The starting design was an antibody Fv (VH and VL) modelled against a GerMN domain-containing protein from Actinomycetes, with both antibody chains meeting the target's C-terminal loop and a nearby helix.

Target sequence: MVMLAGACGVRPTPILPGSAAPTVSVHEVTVYFGSADGTTLVRRTRSHTGSVDNTTAITTLIEGLTDEEKRLGLRTEVPRTSTPVLTVSNLILLPTDMLPLSKLASYQLFCTALANGAAVNGLPSGVDCP

Starting design: VH: QVQLQESGPGLVKPSETLSLTCTVSGFSVSGHFWHWVRQAPGKGLEWLGVIMSGGSTKYNTPFTSRLTISVDTSKNQFSLKLSSVTAADTAVYYCARFNPWGRDHWGQGTLVTVSS VL: EIVLTQSPDFQSVTPKEKVTITCRASQSILEELHWYQQKPDQSPKLLIKHASELLSGIPSRFSGSGSGTDFTLTINSLEAEDAATYYCQQSYEFPLTFGQGTKLEIK

Here is the predicted structure of the unmutated complex.
């Protein structure tokens, strides 16, 4: 189970007499993008509110760069897809419309999965991530 | 500059435990994969195992019952223990970091002889 | 476990000649194949990562090629300092494995 805390410290939940306090779940997910020249990976942490499953980080990665990340010069070679990413236990199954993957995209996906407790079917698993 | 340096006894008696430490300089031991590799005299390189960034380990099949790899973040070190050694465990032992995005780092190696 | 088989085990070579060393994997490892040079009494030194990426500081006479199961290390014009043992290594999956090594000597 991956549990991430977001930067959510400025809006405390009020407690009212005679009722239970609202509960807010904030999770951080780790995603990997390429450096501007594509020769290394850059780790990014994003806050995620709501339910998290084994595909959340990969789905976040597929959604791509924020405007800030684009201004930083980060890049992605992970193809976009509207096809759902599936999972069996902690093994992620990529839609076939994402294949073939470039080397950078393969490492983006593998390292994103690893940072969030998962593996990706058919990708390398014997390497360290930045 | 990242440096790895092995330390430990150069002579170990049969049936005892071989214990080595790798000191990491210029880089934090936390959050990375750390490997042990050995080479018997005149032989090839043999991967022993890894401790991964979350603390879990993988060991090469022949060593699963005898090998323990651990990390000490307060000393910026990782260690190897190999129990029940025999003469076949005589080798040069290397600690290493394999980095697919840059240079590898290897210690200089330390010879451990298993002898009475 | 992925077995890497190098060829030849040993080669005696005249200076300035082209040397080719092969490494065959027992299953596809994509491009997760790396080449090391080891001289006597030294730690292994990484020459080429990901089948073909030459590390900075390594002479351009070294090159690598291949993908999948068949990989080649080439030394285009052998120099005396290249006498060493060469290993391929895969990082596709654990356990990590090395080839048995190829020893090059100068004639």
């Amino acid at each position: 189970m991956v549990m991430l805390a977001g930067a959510c410290g400025v809006r405390p939940t009020p407690i009212l007499p005679g009722s239970a306090a609202p509960t807010v779940s904030v999770h951080e997910v780790t995603v990997y993008f390429g450096s501007a020249d594509g020769t290394t990976l850059v780790r990014r942490t994003r806050s995620h509110t709501g339910s998290v499953d084994n595909t959340t980080a990969i789905t976040t990665l597929i959604e791509g760069l924020t405007d800030e990340e684009k201004r930083l010069g980060l890049r992605t070679e992970v193809p976009r897809t509207s096809t759902p990413v599936l999972t069996v236990s902690n093994l992620i199954l990529l839609p076939t419309d994402m294949l073939p993957l470039s080397k950078l995209a393969s490492y983006q996906l593998f390292c994103t999965a690893l940072a969030n407790g998962a593996a990706v079917n058919g990708l390398p698993s014997g390497v360290d991530c930045p | 500059q990242v440096q790895l340096q092995e330390s430990g006894p150069g002579l170990v008696k049969p049936s005892e435990t071989l214990s080595l430490t790798c000191t990491v300089s210029g880089f934090s031991v936390s959050g990375h994969f750390w490997h042990w590799v050995r080479q018997a005299p005149g032989k090839g390189l043999e991967w022993l195992g890894v401790i991964m960034s979350g603390g879990s380990t993988k060991y090469n099949t022949p060593f699963t019952s005898r090998l323990t790899i651990s990390v000490d973040t307060s000393k910026n070190q990782f260690s190897l223990k190999l129990s029940s050694v025999t003469a076949a465990d005589t080798a040069v032992y290397y600690c290493a970091r394999f980095n697919p995005w840059g240079r590898d780092h290897w210690g200089q190696g330390t010879l451990v002889t298993v002898s009475s | 476990e992925i077995v890497l088989t190098q060829s030849p085990d040993f080669q005696s070579v005249t200076p300035k000649e082209k040397v080719t060393i092969t490494c065959r994997a027992s299953q596809s490892i994509l491009e997760e194949l790396h080449w090391y040079q080891q001289k006597p009494d030294q730690s292994p030194k990484l020459l080429i990562k990901h089948a073909s990426e030459l590390l900075s500081g390594i002479p351009s006479r070294f090159s690598g090629s291949g993908s999948g199961t068949d990989f080649t290390l080439t030394i285009n014009s052998l120099e005396a300092e290249d006498a060493a043992t060469y290993y391929c290594q895969q990082s596709y999956e654990f356990p990590l494995t090395f080839g048995q090594g190829t020893k090059l000597e100068i004639k």

Binder residues carry the prefix H: or L: for the heavy or light chain, and target residues have none. Numbering runs sequentially along each chain, not by an antibody scheme. All structures and binding changes described here were calculated from predicted interfaces, not measured.

H:F33 lay against L114, V127 and D128 and made a backbone hydrogen bond to D128, which also formed a salt bridge with H:R97. H:W101 sat among T39, T40, L41, L104, Y107 and P130. On the helix, L:E32 hydrogen-bonded to Y107, L:E53 paired with K103, and L:H50 rested on both. L:S91 and L:Y92 held the S125–G126 stretch through main-chain hydrogen bonds, with L:F94 against G126. Each mutant was compared with its parent, the best design up to that point.

H:F33L was disfavored by the calculation. The phenylalanine had covered L114, V127 and D128, whereas the leucine mutant could not be placed reliably on the target. Leucine is hydrophobic but lacks a broad, flat face, which this site may need.

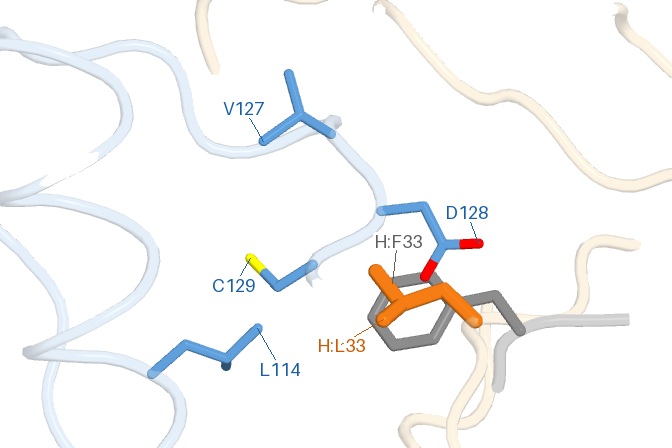
H:F33L is shown with the old side chain in gray, the new one in orange, and target residues L114, V127, D128 and C129 in blue. Only one of the repeated predictions is pictured each time, with dashes for its possible hydrogen bonds; the text follows the consensus of the predictions, so the two can differ.

L:F94H was strongly favored and became the parent. Histidine lay against G126 just as phenylalanine had, and the contact changes appeared in the heavy chain. H:H35 now touched and hydrogen-bonded to D128, while H:F33 traded V127 for C129 and gave up its backbone bond to D128. The smaller side chain may have let the target loop settle differently between the chains.

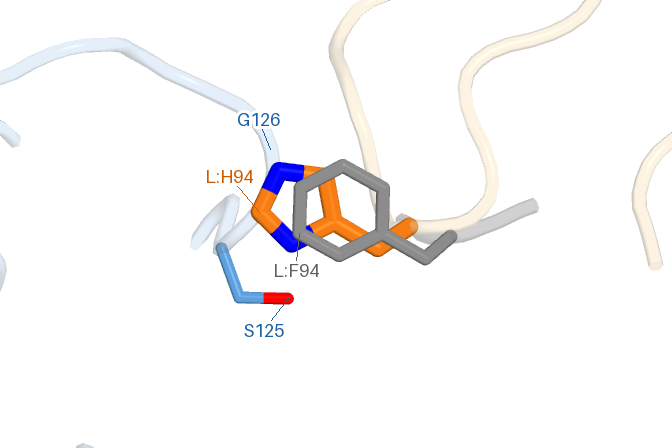
L:F94H is shown beside target residues S125 and G126.

H:F33H made little difference to the calculation and was not kept. Histidine retained D128 but no longer reached L114 or C129. Gains elsewhere, including a salt bridge from L:E31 to K103, may have offset this and other losses, such as the contact of H:M52 with L114.

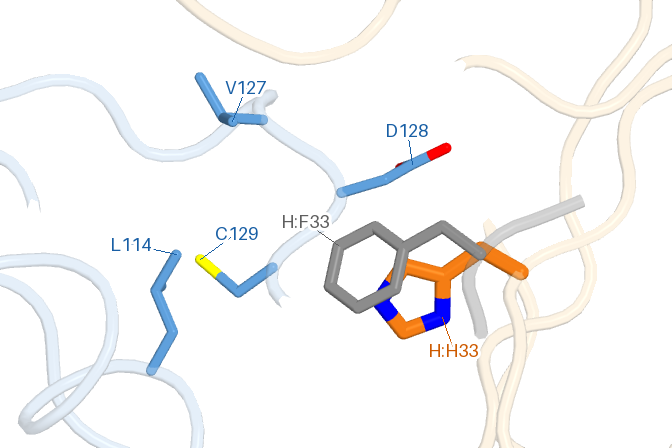
H:F33H is shown with target residues L114, V127, D128 and C129.

The calculation strongly disfavored H:F33R. No dependable binding arrangement emerged once the ring against L114, D128 and C129 was replaced. Although arginine could in principle pair with D128, a long, charged side chain probably suited the hydrophobic surface around L114 poorly.

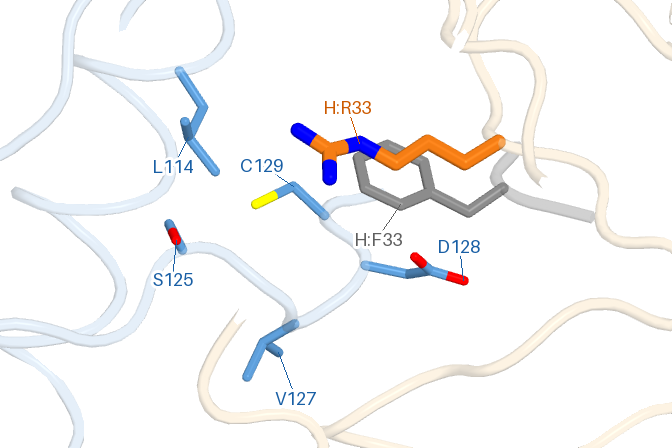
H:F33R is shown among target residues L114, S125, V127, D128 and C129.

L:E32L was neither favored nor disfavored, and the parent stood. Leucine preserved the packing against Y107 and P124 but could not hydrogen-bond to Y107. H:M52 also left L114, and L:L30 left P124. The result suggested that covering this surface mattered more than the glutamate's charge or hydrogen bond.

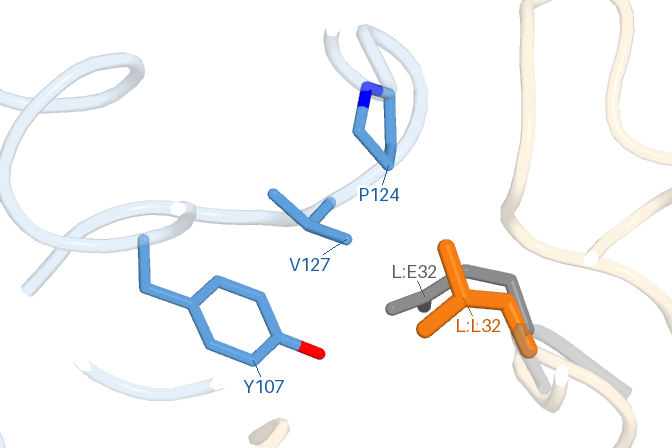
L:E32L is shown with target residues Y107, P124 and V127.

H:H35Y was disfavored by a wide margin. Histidine had touched D128 and hydrogen-bonded to it, whereas tyrosine bonded to the G126 backbone. H:H32 picked up a hydrogen bond to D128, H:M52 lost L114, and H:F33 returned to its starting contacts. The longer side chain appeared to undo the loop arrangement that had accompanied L:F94H, and the replacement bonds evidently did not compensate.

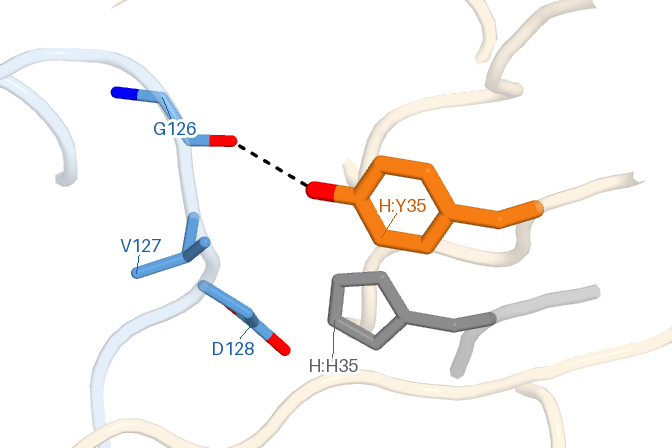
H:H35Y is shown next to target residues G126, V127 and D128.

The double mutant H:F33M/H:S53F was disfavored. Methionine kept D128 and C129 but lost L114. Phenylalanine at H:53 lay against R43, which serine had only grazed, and H:P100 gained contact with V127. Removing the ring at H:33 was a plausible cause, but neither swap was tested alone.

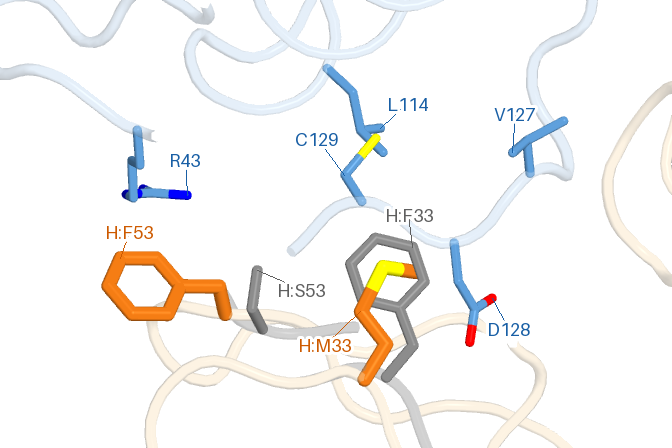
H:F33M/H:S53F is shown with target residues R43, L114, V127, D128 and C129.

For H:W101Y/L:L30Y, the calculation was strongly unfavorable. Tyrosine at H:101 met T39, T40, L41 and Y107, as tryptophan had in the parent, and H:P100 gained V127. Tyrosine at L:30 made no lasting contact where leucine had rested on P124. These modest changes did not explain so large a penalty, which could not be assigned to either swap.

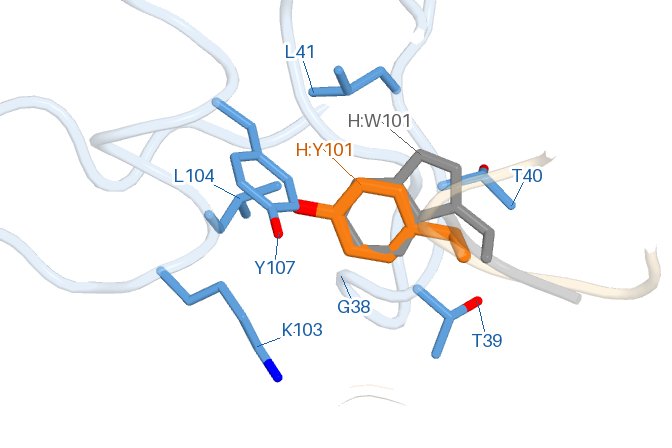
The H:W101Y swap is shown with target residues including T39, T40, L41 and Y107.

H:G31D/H:W101L was favored, and both swaps were carried forward. Leucine maintained the packing against T39, T40, L41 and Y107, so this patch did not appear to require an aromatic ring. H:31 stayed peripheral, brushing R43 and P130 as aspartate where glycine had brushed C129 and P130. Elsewhere, L:E31 formed a salt bridge with K103 and L:H50 came against Y107, while H:M52 lost L114. A smaller residue at H:101 may have let the light chain approach the helix, and an acid near R43 may have helped, but the two effects were not separated.

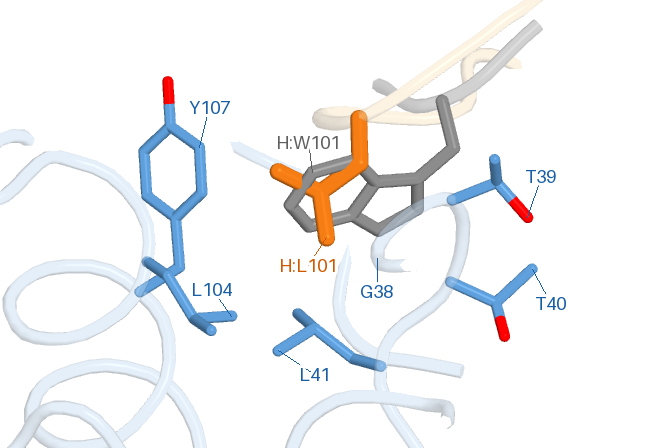
The H:W101L swap is shown with target residues G38, T39, T40, L41, L104 and Y107.

The calculation heavily disfavored H:H35E. The parent's histidine had hydrogen-bonded to D128, and the mutant yielded no trustworthy model of the complex. Glutamate would put a negative charge beside that aspartate while removing a hydrogen-bond donor, a likely reason for the penalty.

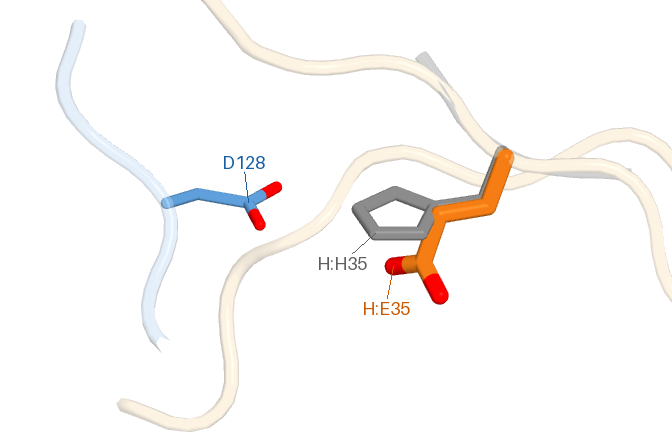
H:H35E is shown laid onto the parent's pose, near target residue D128.

H:F33W was favored and gave the next parent. Tryptophan kept the contacts with L114, D128 and C129 and added a hydrogen bond to the C129 backbone. Its indole offers both a broad aromatic face and an NH donor, which phenylalanine lacks. That combination apparently outweighed the lost contacts of H:P100 with D128 and L:H50 with Y107.

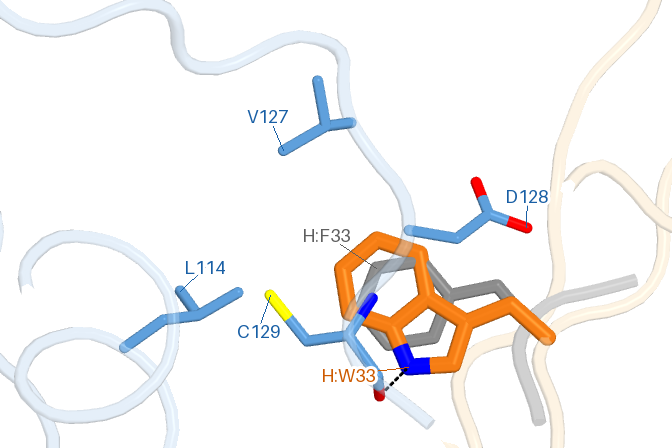
H:F33W is shown alongside target residues L114, V127, D128 and C129.

L:S91R was disfavored by the calculation. Serine had formed a main-chain hydrogen bond with G126, whereas arginine only skimmed G126 and V127. Although that bond did not involve the side chain, a bulky replacement may have kept the two backbones too far apart to form it.

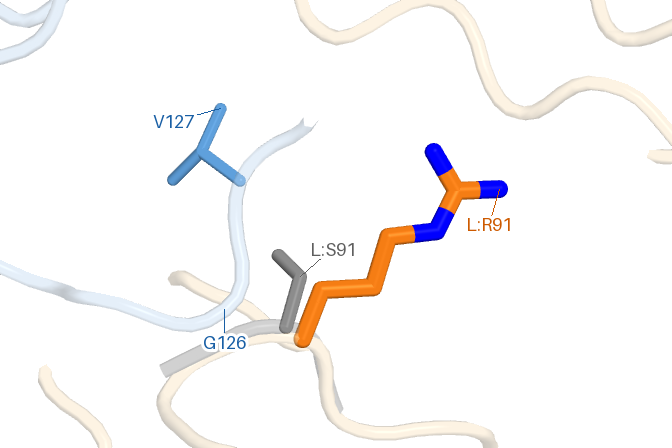
L:S91R is shown beside target residues G126 and V127.

H:L101K was strongly disfavored. Lysine still reached T39 and Y107 but lost T40 and L41, and the hydrogen bond from H:N99 to the T39 backbone disappeared. An unbranched, charged side chain probably filled this partly hydrophobic patch less well and was costly to remove from water.

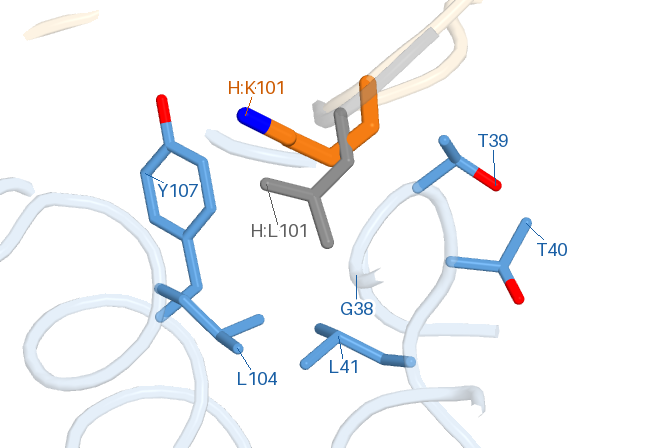
H:L101K is shown among target residues G38, T39, T40, L41, L104 and Y107.

The calculation disfavored H:W33H/L:H94L by a large margin. In the parent, the tryptophan had engaged L114, D128 and C129 and the histidine had touched G126, but the mutant's placement was too uncertain to assign contacts. This result alone could not show which swap was responsible.

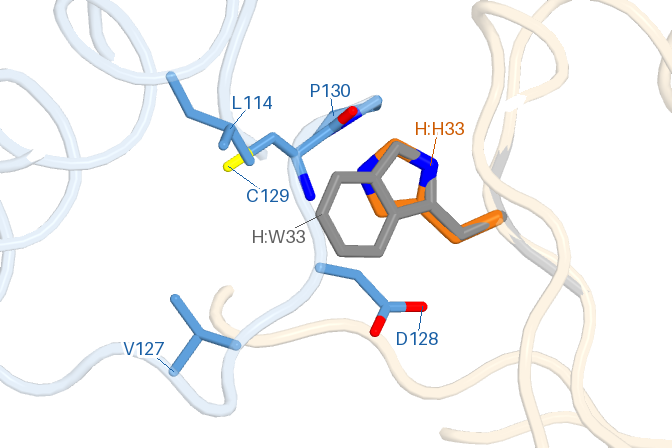
The H:W33H swap is shown laid onto the parent's pose, with target residues L114, V127, D128, C129 and P130.

L:L30V left predicted binding essentially unchanged and was not adopted. Leucine had rested on P124, and the shorter valine made no consistent contact with the target. That contact therefore seemed to contribute little.

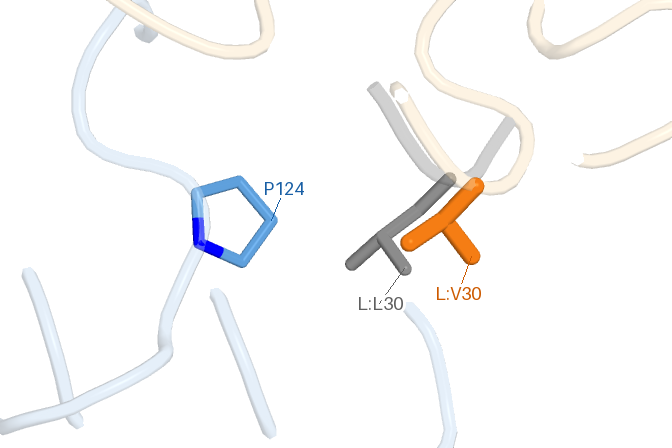
L:L30V is shown near target residue P124.

L:H94L on its own came out level with the parent, which was retained. Leucine lay against G126 as histidine had. The earlier gain at this position may thus have come more from removing phenylalanine than from histidine's polarity. The result also pointed to H:W33H as the source of the penalty in H:W33H/L:H94L, either alone or through the combination.

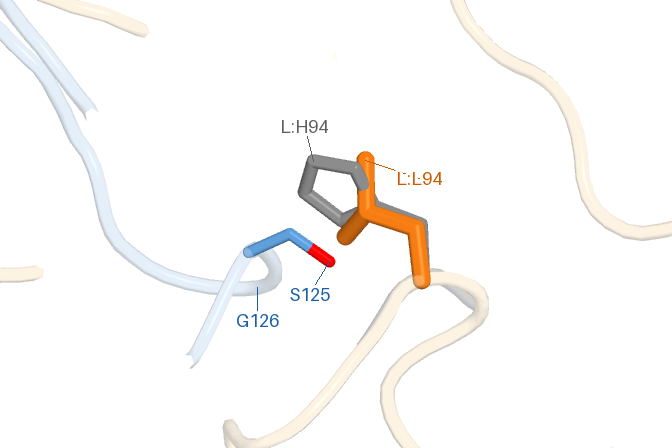
L:H94L is shown with target residues S125 and G126.

The best design of the series was H:G31D/H:F33W/H:W101L/L:F94H. The calculation strongly favored it over the starting design, and its interface was predicted with confidence.

Final design: VH: QVQLQESGPGLVKPSETLSLTCTVSGFSVSDHWWHWVRQAPGKGLEWLGVIMSGGSTKYNTPFTSRLTISVDTSKNQFSLKLSSVTAADTAVYYCARFNPLGRDHWGQGTLVTVSS VL: EIVLTQSPDFQSVTPKEKVTITCRASQSILEELHWYQQKPDQSPKLLIKHASELLSGIPSRFSGSGSGTDFTLTINSLEAEDAATYYCQQSYEHPLTFGQGTKLEIK

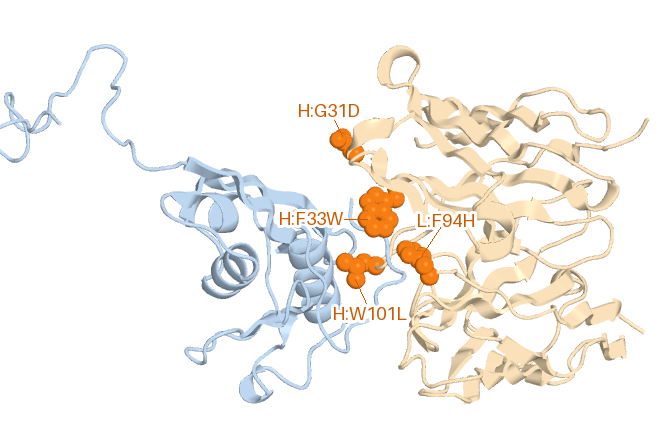
The whole final complex is shown with the target in pale blue, the binder in pale orange, and side chains that differ from the start as orange spheres.

Overall, the predictions favored a binder fitted closely to the target loop from P124 to C129. At H:33 they preferred an aromatic ring, best of all tryptophan, which spanned L114, D128 and C129 and bonded to the loop backbone. They favored histidine at H:35 as a partner for D128, a small serine at L:91 for main-chain pairing with G126, and histidine or leucine at L:94 in place of phenylalanine. Against T39, T40, L41 and Y107, the preferred design had a compact, hydrophobic leucine at H:101, although its benefit was seen only together with H:G31D.

Around this core, the favored model placed L:E31 and L:E53 against K103 and hydrogen-bonded H:S53 to R43, contacts that were not tested individually. L:30 tolerated valine and L:32 tolerated leucine, with no predicted gain. The calculations argued against arginine at H:33 or L:91, lysine at H:101, an acid at H:35 facing D128, leucine in place of the H:33 ring, and added bulk at H:35 or L:94, where the target loop appeared to need room.